# Recognition of Arabidopsis makorin by a minibinder

Makorin (MKRN) from Arabidopsis thaliana is an E3 ubiquitin-protein ligase. The site considered here is a patch of loops and helical residues, addressed by a minibinder of 81 residues.

Target sequence: MSDRILCKFFVHGSCLKGENCEFSHDSKDPPNNVCTFYQKRICLYGSRCRYDHVRAASNLPLSSDSESLDRSISTTPSRHLQQQGDNNDGDKSSNVYCIHPREYPICSFAAAGDCPRGNQCPHMHGDLCNTCGKKCLHPFRPEEREEHTKECEKKQKHIEALKQSQDIECSVCLDRILSKATPGERKFGLLTECDHPFCIQCIRNWRSSAPVSGMDVNSTLRACPICRKLSYFVVPSVVWYSSPEEKKEIIDIYKAKLRSIDCKHFNFGNGNCPFGASCFYKHAYSDGHLEEVVLRHLGSQEGETVITDSIRLSEFLGGLQIF

Starting binder sequence: SKVKIVVTVEGDPEELKRIAESLRILARKLNLKVEVTIETDGTTITVKVEGSPKEVEFFMKLLEMLAKKYGAQVTVVEIES

In silico complex, binder last:
């Protein structure tokens, strides 16, 4: 009750809240107090603010110039500055109409990396992102901060991976893979079961060439040219990995891309895919539902229990239909 | 049993130097007995490979891939078993 302040919009006949207004509609009550958020250059209500927008004293540490924000919203001064003096002891009341700092925009020049006005900029500068070095983190939008941090760290990780990949040579042709002429040639061909680097062209040519005489076709075509370990797929990548975790991440991204493509060998359930659960392509039936993967538990001959692969539900039912 | 094969690779001298370097490195990686000689005219290299039948055939696949990449012609000169 002692905090009753005259409604600024009631005085002008424009209050839309009527009897539900949290401000006084009695003309004898004192007018609005000074908006503390405006003095910090973070009030986003503009002309809708129920508090008075009075300029702060020039000795305050301001991040903004008094002229520029309002020019982008209005070409004329529609705002009333009711006080120039020092009676701004900071009303910290939680007035709904002045407290939308989440909607206050940050300076786009600072967010892009360089604001020509520096400390004299009239716009709010975002917090510094330690990863990219830009003042792009909105102080009052934690969801945007988290999203930027996540994306920015992902981009930086990719740049670092590219730098580490520059000197890697193909194990067959000895060319630096990232120095090749075209973007399509500047790709590694990763093997899932070994760490020998190949350019995508050399490893694909190896796998498409004639099999070694007297050897099993799959063991020859899918064997690494260097260590002879079998890998079912060649995974293309523009970067090389420095850890098993980075390798898995590259493979998982590629799997995700291929899962949108129907497997020709599965053929909507009418064929048998030789890769089974290891296949990267989509195993969907004609109605669109996906093949269910059933893990099979296999004992080893050394007495260890080994889970070696998943089998397709169609293969499982075909072989073990009996109860 | 051991197999020896001798092939010649004909092509551009600069590409043949790259092929020869690659073949020597591959031979070391594969632990194979391989000799690579660049002939005096620089347009031909002679490659002598010794190993098991499967090892030799495997190396010959790699050699054919490299020759194709660099536009070189491969000719089998001799095979001994």
């Amino acid at each position: 009750m002692s905090d009753r302040i005259l409604c600024k919009f009631f005085v002008h006949g424009s209050c839309l809240k009527g009897e539900n207004c949290e401000f006084s509609h009695d003309s004898k009550d004192p007018p609005n107090n000074v908006c503390t958020f405006y003095q910090k250059r973070i009030c986003l209500y503009g002309s809708r603010c129920r508090y008075d927008h009075v300029r702060a004293a020039s000795n305050l540490p301001l991040s903004s110039d008094s002229e520029s924000l309002d020019r982008s919203i209005s070409t004329t001064p529609s705002r009333h500055l009711q006080q120039q003096g020092d009676n701004n002891d900071g009303d910290k009341s939680s007035n709904v109409y002045c407290i939308h700092p989440r909607e206050y925009p940050i300076c786009s020049f600072a967010a892009a990396g360089d604001c020509p006005r520096g400390n004299q900029c009239p716009h709010m500068h975002g917090d510094l992102c330690n990863t990219c070095g830009k003042k792009c983190l909105h102080p009052f939008r934690p969801e945007e901060r988290e999203e930027h941090t996540k994306e920015c760290e992902k981009k930086q990780k990719h740049i670092e991976a590219l730098k580490q990949s520059q000197d890697i040579e193909c194990s067959v042709c000895l060319d630096r893979i990232l120095s090749k002429a075209t973007p399509g040639e500047r790709k590694f061909g990763l093997l899932t079961e070994c760490d020998h680097p190949f350019c995508i062209q050399c490893i694909r040519n190896w796998r498409s060439s004639a099999p070694v005489s007297g050897m099993d076709v799959n063991s020859t075509l899918r064997a690494c040219p260097i260590c002879r370990k079998l890998s079912y797929f060649v995974v293309p990548s523009v970067v090389w990995y420095s850890s098993p975790e980075e390798k898995k991440e590259i493979i998982d991204i590629y799997k995700a891309k291929l899962r949108s493509i129907d497997c020709k060998h599965f053929n909507f359930g009418n064929g048998n895919c030789p890769f089974g659960a290891s296949c990267f392509y989509k195993h969907a039936y004609s109605d669109g539902h996906l093949e269910e993967v059933v893990l099979r538990h296999l004992g080893s001959q050394e007495g260890e229990t080994v889970i070696t692969d998943s089998i397709r539900l169609s293969e499982f039912l075909g072989g073990l239909q009996i109860f | 049993s051991k197999v020896k094969i001798v092939v010649t690779v004909e092509g551009d001298p600069e590409e043949l130097k790259r092929i020869a370097e690659s073949l020597r490195i591959l031979a070391r990686k594969l632990n194979l007995k391989v000799e690579v000689t660049i002939e005096t005219d620089g347009t031909t290299i002679t490659v002598k490979v010794e190993g098991s039948p499967k090892e030799v055939e495997f190396f010959m696949k790699l050699l054919e891939m490299l020759a194709k990449k660099y536009g070189a012609q491969v000719t089998v000169v001799e095979i001994e078993s």

The site includes a target loop running from S171 to D175, a helical surface bearing C202, N205 and W206, and further loop residues, among them V212, M215, P225, I226 and R228. In the starting design, binder helix 1 lies against target L174 and I226, while helix 2 runs from target M215 across W206 to V172, C173 and D175.

All structures are computed, and each outcome rests on a prediction model's scoring of the interface, not on a measurement. Every variant is made from the best design so far and compared with it.

## 1. E21K and S22L

Both replacements are in binder helix 1. E21 only grazes target L174, whereas S22 rests against L174 and hydrogen-bonds to the backbone of target C173.

Predicted affinity is essentially unchanged, and the starting design stays. K21 remains peripheral, and L22 exchanges the hydrogen bond for packing against C173 and L174. The binder shifts, bringing its R18 into a hydrogen bond with the C173 backbone and altering contacts along helix 2. Gains and losses appear to cancel.

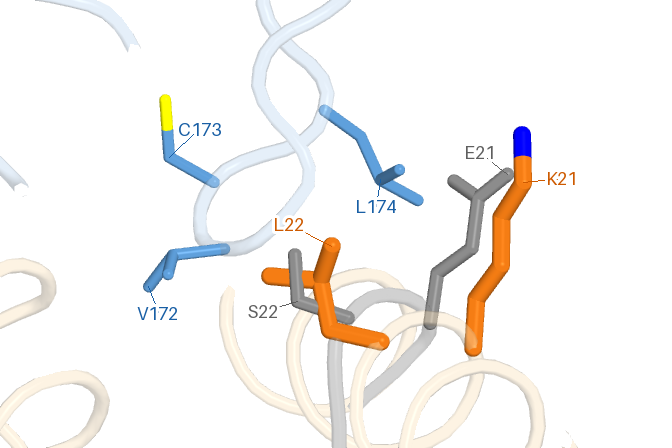
Binder replacements S22L and E21K beside target V172, C173 and L174, with old side chains in gray, new ones in orange and target residues in blue. These views use one predicted model apiece and draw its polar contacts as dashes; the text counts only contacts that most of the models share.

## 2. E21S and E57V

This variant removes two acidic side chains from the binder. E21 is at the fringe of target L174, and E57, in helix 2, contacts target V212 and S213 and hydrogen-bonds to the S213 backbone.

By the score, the variant is about level with the starting design, and it is not kept. In a shifted pose, V57 meets target V212, M215 and F323, while binder R18 loses its salt bridge to target D175. The added nonpolar contact may simply offset the lost polar interactions.

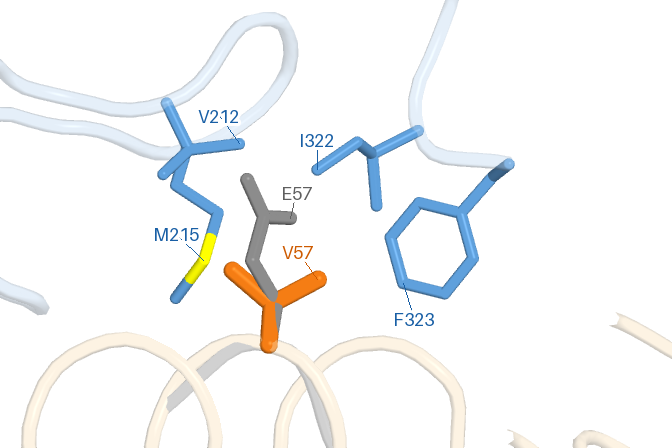
Binder replacement E57V among target V212, M215, I322 and F323, with the old binder laid onto the new pose.

## 3. E21W and L62F

Aromatic rings enter both binder helices. One replaces E21, with its faint contact to target L174, and the other replaces L62, which sits against target V172 and W206.

Predicted affinity falls sharply, and both replacements are dropped. The binder can no longer be placed reliably, so its new contacts are unknown. Crowding at position 62 is plausible, although this pair cannot separate the effects of the two rings.

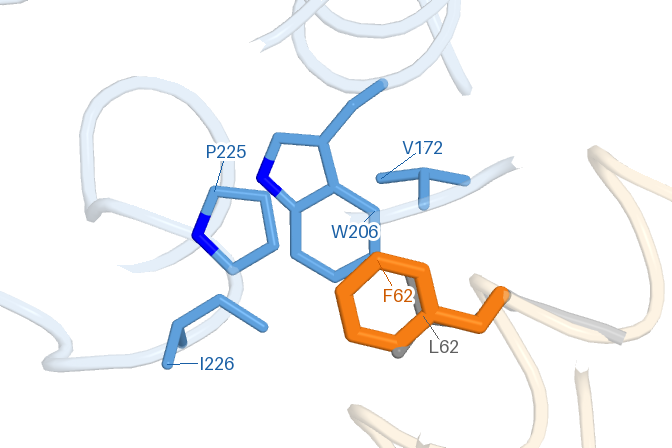
Binder replacement L62F with target V172, W206, P225 and I226.

## 4. E21R and M60R

Arginine replaces binder E21, at the edge of target L174, and binder M60, a helix 2 residue with no consistent target contact.

The variant is slightly superior by the score and becomes the best design so far. R21 now packs against L174, probably through the aliphatic part of its long side chain, while R60 finds no steady partner. Elsewhere, binder F58 gains contact with target R228, and binder K61 moves its backbone hydrogen bond from target A210 to W206. The small gain cannot be assigned to either replacement alone.

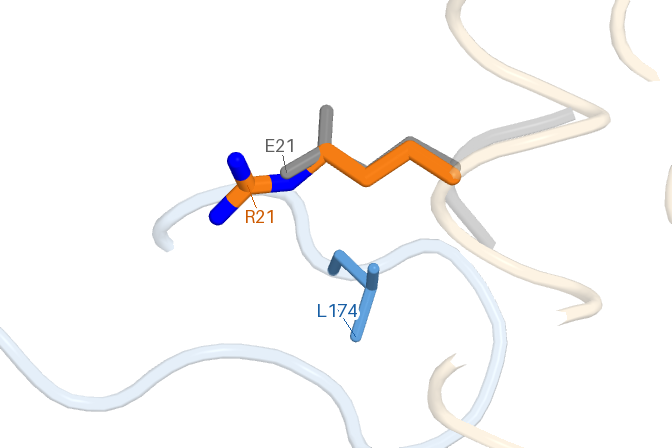
Binder replacement E21R next to target L174.

## 5. L66M

Binder L66, in helix 2, lies against target V172 and C173. Methionine keeps the position nonpolar but is longer and unbranched.

The replacement is predicted to weaken binding greatly, so leucine stays. No dependable model of the complex emerges. Such a response to a conservative change suggests that this part of the loop selects for side-chain shape as well as hydrophobicity.

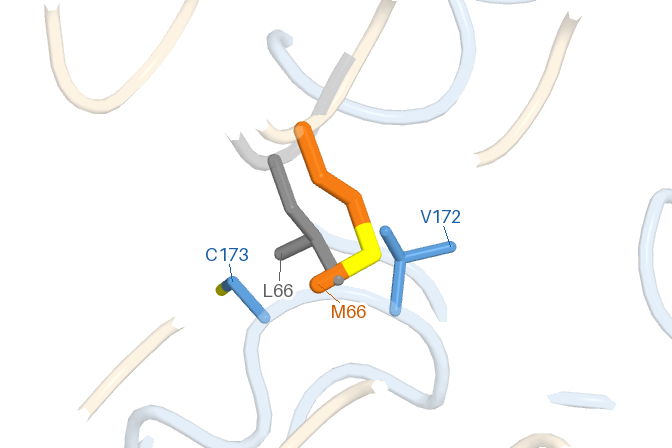
Binder replacement L66M beside target V172 and C173.

## 6. R21E and L26F

Binder R21, which rests on target L174, reverts to glutamate. Further along helix 1, phenylalanine replaces L26, a residue in light contact with target S171, V172 and I226.

This variant is far inferior by the score and is set aside. Its position on the target is uncertain. Because the starting design accommodates E21, suspicion falls mainly on F26, whose ring may not fit between helix 1 and the target loops.

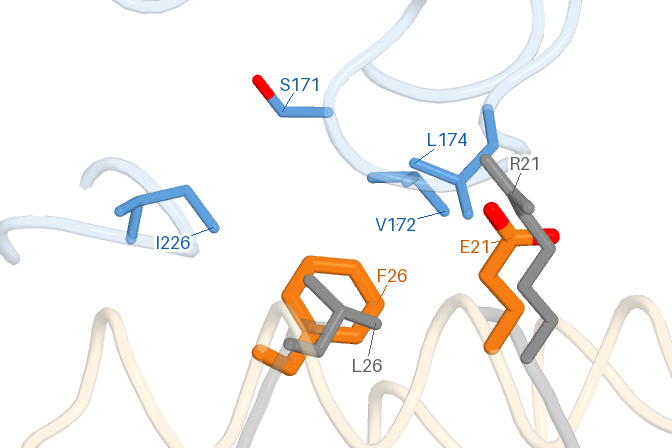
Binder replacements L26F and R21E with target S171, V172, L174 and I226.

## 7. R21E and L26M

The same reversion beside target L174 now accompanies methionine at binder position 26, where leucine skims target S171, V172 and I226.

Predicted affinity falls steeply, leaving variant 4 as the best design so far. Again there is no reliable pose. A flexible chain fares no better than a ring, so L26 may matter more than its light contacts imply, perhaps by helping to seat helix 1. Both variants also carry R21E, however, which leaves this uncertain.

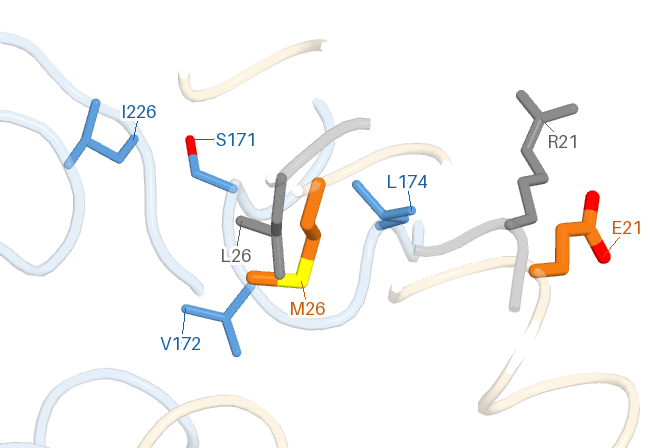
Binder replacements L26M and R21E near target S171, V172, L174 and I226.

## 8. R21E and L66F

Here R21E, facing target L174, is paired with a ring in place of binder L66, the leucine that contacts target V172 and C173.

Together they are predicted to weaken binding severely, and neither is carried forward. The model gives no trustworthy arrangement of the two proteins. A contribution from R21E cannot be excluded, but the result agrees with L66M in suggesting a close fit around leucine.

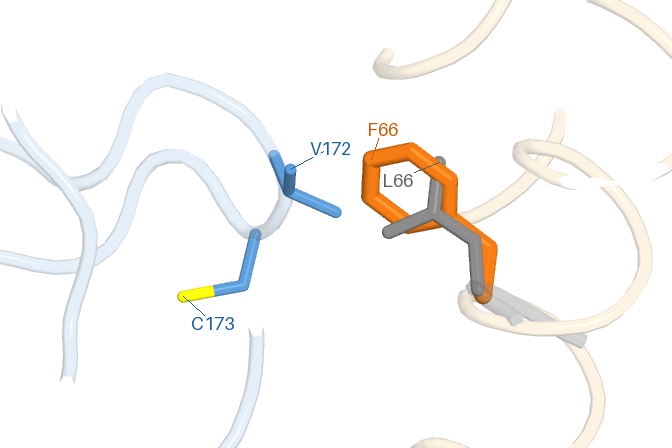
Binder replacement L66F with target V172 and C173.

## 9. K54V

Binder K54 lies near the beginning of helix 2. It touches target M215 in the starting design but has no persistent contact in the best design so far.

Predicted affinity rises substantially, and this variant becomes the best design so far. V54 packs against target R228, and as the only replacement it takes the credit. A compact nonpolar group can lie along an arginine's hydrocarbon stem, and removing lysine may also relieve repulsion between positive charges.

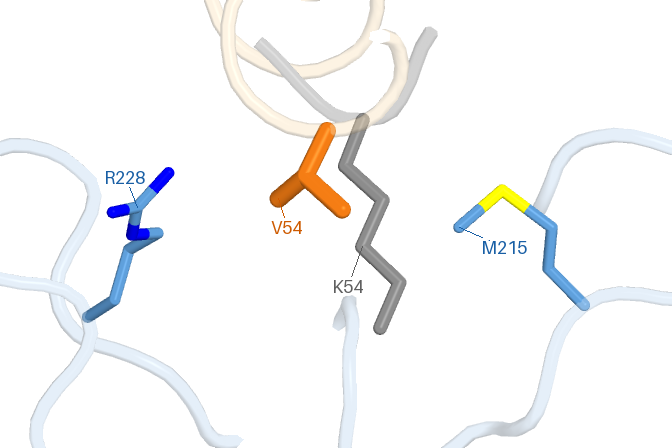
Binder replacement K54V near target M215 and R228.

## 10. R60I and K61L

Two adjacent basic residues of binder helix 2 become nonpolar. R60 has no regular target partner, whereas K61 lies against target W206 and hydrogen-bonds to its backbone.

The result is much inferior by the score and is not retained. I60 still makes no steady contact. L61 touches target W206 and P211 but cannot form the hydrogen bond, and binder E57 gains contacts with the target loop from P211 to S213. These changes do not readily explain so large a loss. Leucine's branched shape may fit poorly here, or isoleucine may disturb the helix.

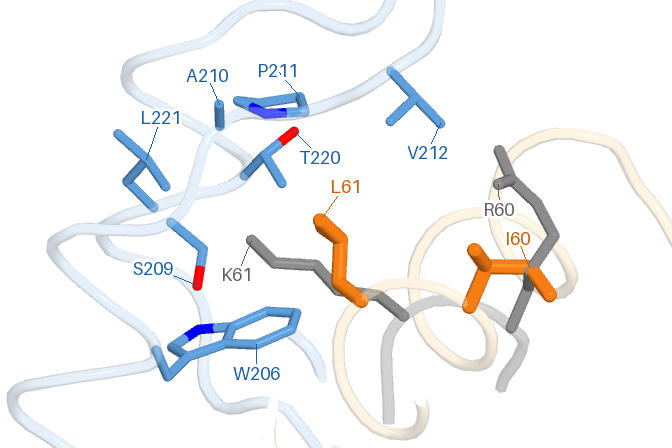
Binder replacements K61L and R60I, with target residues including W206, S209, P211 and V212.

## 11. M65K

Binder M65, in helix 2, covers N205 and W206 on the target's helical surface. Lysine is likewise long and unbranched, but ends in a positive charge.

Predicted affinity falls a long way, and methionine is kept. The complex cannot be modelled with confidence. The likely difficulty is the cost of stripping water from a charged group at a position where a neutral chain covers tryptophan.

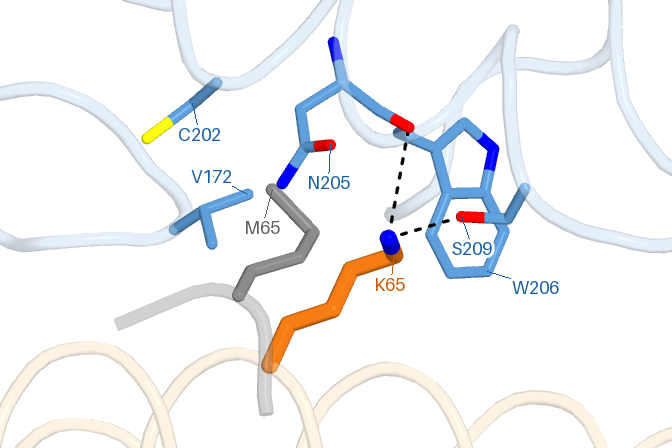
Binder replacement M65K among target V172, C202, N205, W206 and S209.

## 12. L62F

Phenylalanine now replaces binder L62 with no accompanying change. In the best design so far, this leucine contacts target V172, W206 and P225.

The replacement is predicted to weaken binding markedly and is discarded. F62 reaches the same residues, but the surrounding interface rearranges. Although some contacts appear, binder I25 leaves target L174, and binder F58 leaves target A223 and R228. The ring seems to be accommodated at its neighbours' expense, which could also account for variant 3.

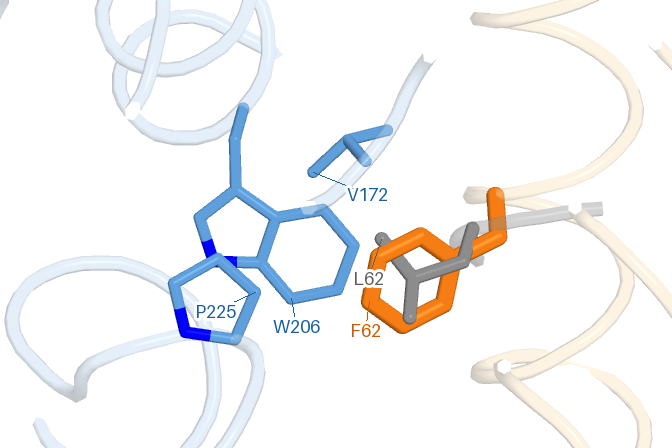
Binder replacement L62F beside target V172, W206 and P225.

## 13. F58I and K61M

Both positions are in binder helix 2. F58 spreads across target W206, A223, P225 and R228, while K61 contacts W206 and hydrogen-bonds to its backbone.

Predicted affinity rises, making this the best design so far. I58 keeps the contacts with W206, P225 and R228, M61 lies on W206 without the hydrogen bond, and binder K29 gains contact with target I226. That hydrogen bond is evidently dispensable in this setting. A smaller residue at 58 and a flexible, uncharged one at 61 may settle more easily around the tryptophan, although their separate contributions are unknown.

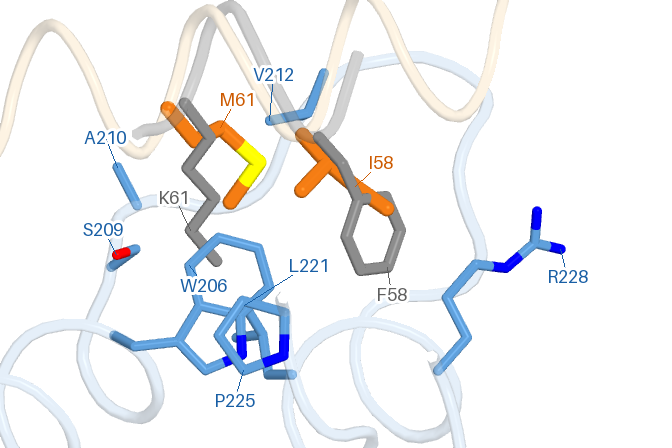
Binder replacements F58I and K61M, with target residues including W206, L221, P225 and R228.

## 14. L66W

Tryptophan, the largest side chain, replaces binder L66 where it meets target V172 and C173.

By the score this variant is far inferior, so it is not adopted. W66 touches both residues and extends to target L174, but the pose shifts. Binder R21 and S22 lose L174, and binder K29 moves from target I226 to L174. The indole probably displaces helix 1 from its place on the loop, in keeping with the preference for leucine's shape suggested by variants 5 and 8.

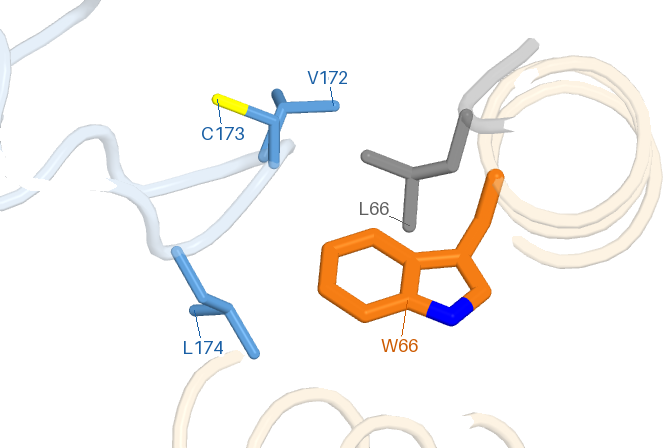
Binder replacement L66W with target V172, C173 and L174.

## The final design

The best design overall is variant 13, which carries E21R, K54V, F58I, M60R and K61M. Its predicted affinity is far above that of the starting design, and its interface is modelled with moderate confidence.

Final binder sequence: SKVKIVVTVEGDPEELKRIARSLRILARKLNLKVEVTIETDGTTITVKVEGSPVEVEIFRMLLEMLAKKYGAQVTVVEIES

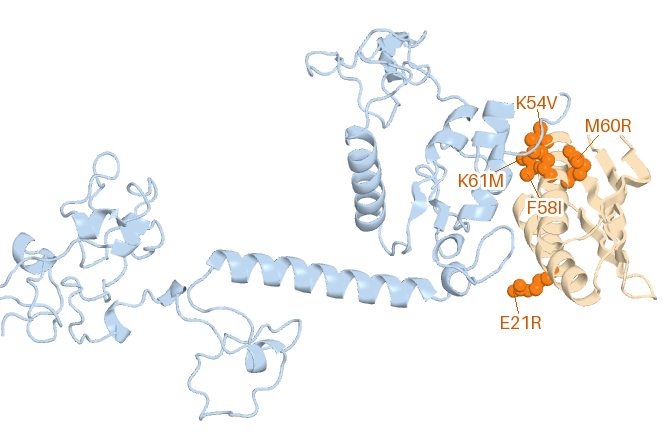
The whole final complex, with the target in pale blue, the binder in pale orange and side chains that differ from the start as orange spheres.

## What the target wants from a binder

The predictions favor a nonpolar face of medium-sized side chains on binder helix 2. I58, M61, L62 and M65 gather around target W206, with I58 and L62 also reaching P225, while L66 covers target V172 and C173. Leucine is preferred to every alternative tried at 62 and 66, and I58 and M61 are supported as a pair. At binder position 54, valine is strongly favored over lysine, although its contact with target R228 is not a steady feature of the final model.

Around this core, binder R21, S22 and I25 lie against target L174, binder K29 and L30 meet target I226, and binder K69 forms a salt bridge with target D175. Position 21 accepts several polar side chains, and the paired changes involving 22 and 57 have little net effect.

The predictions argue against aromatic rings at binder positions 62 and 66, methionine at 66 and lysine at 65. They also disfavor the combination of R60I and K61L and, less certainly, any replacement of L26 tried here. On this surface, predicted affinity appears to depend more on a fitting shape than on added hydrophobic bulk.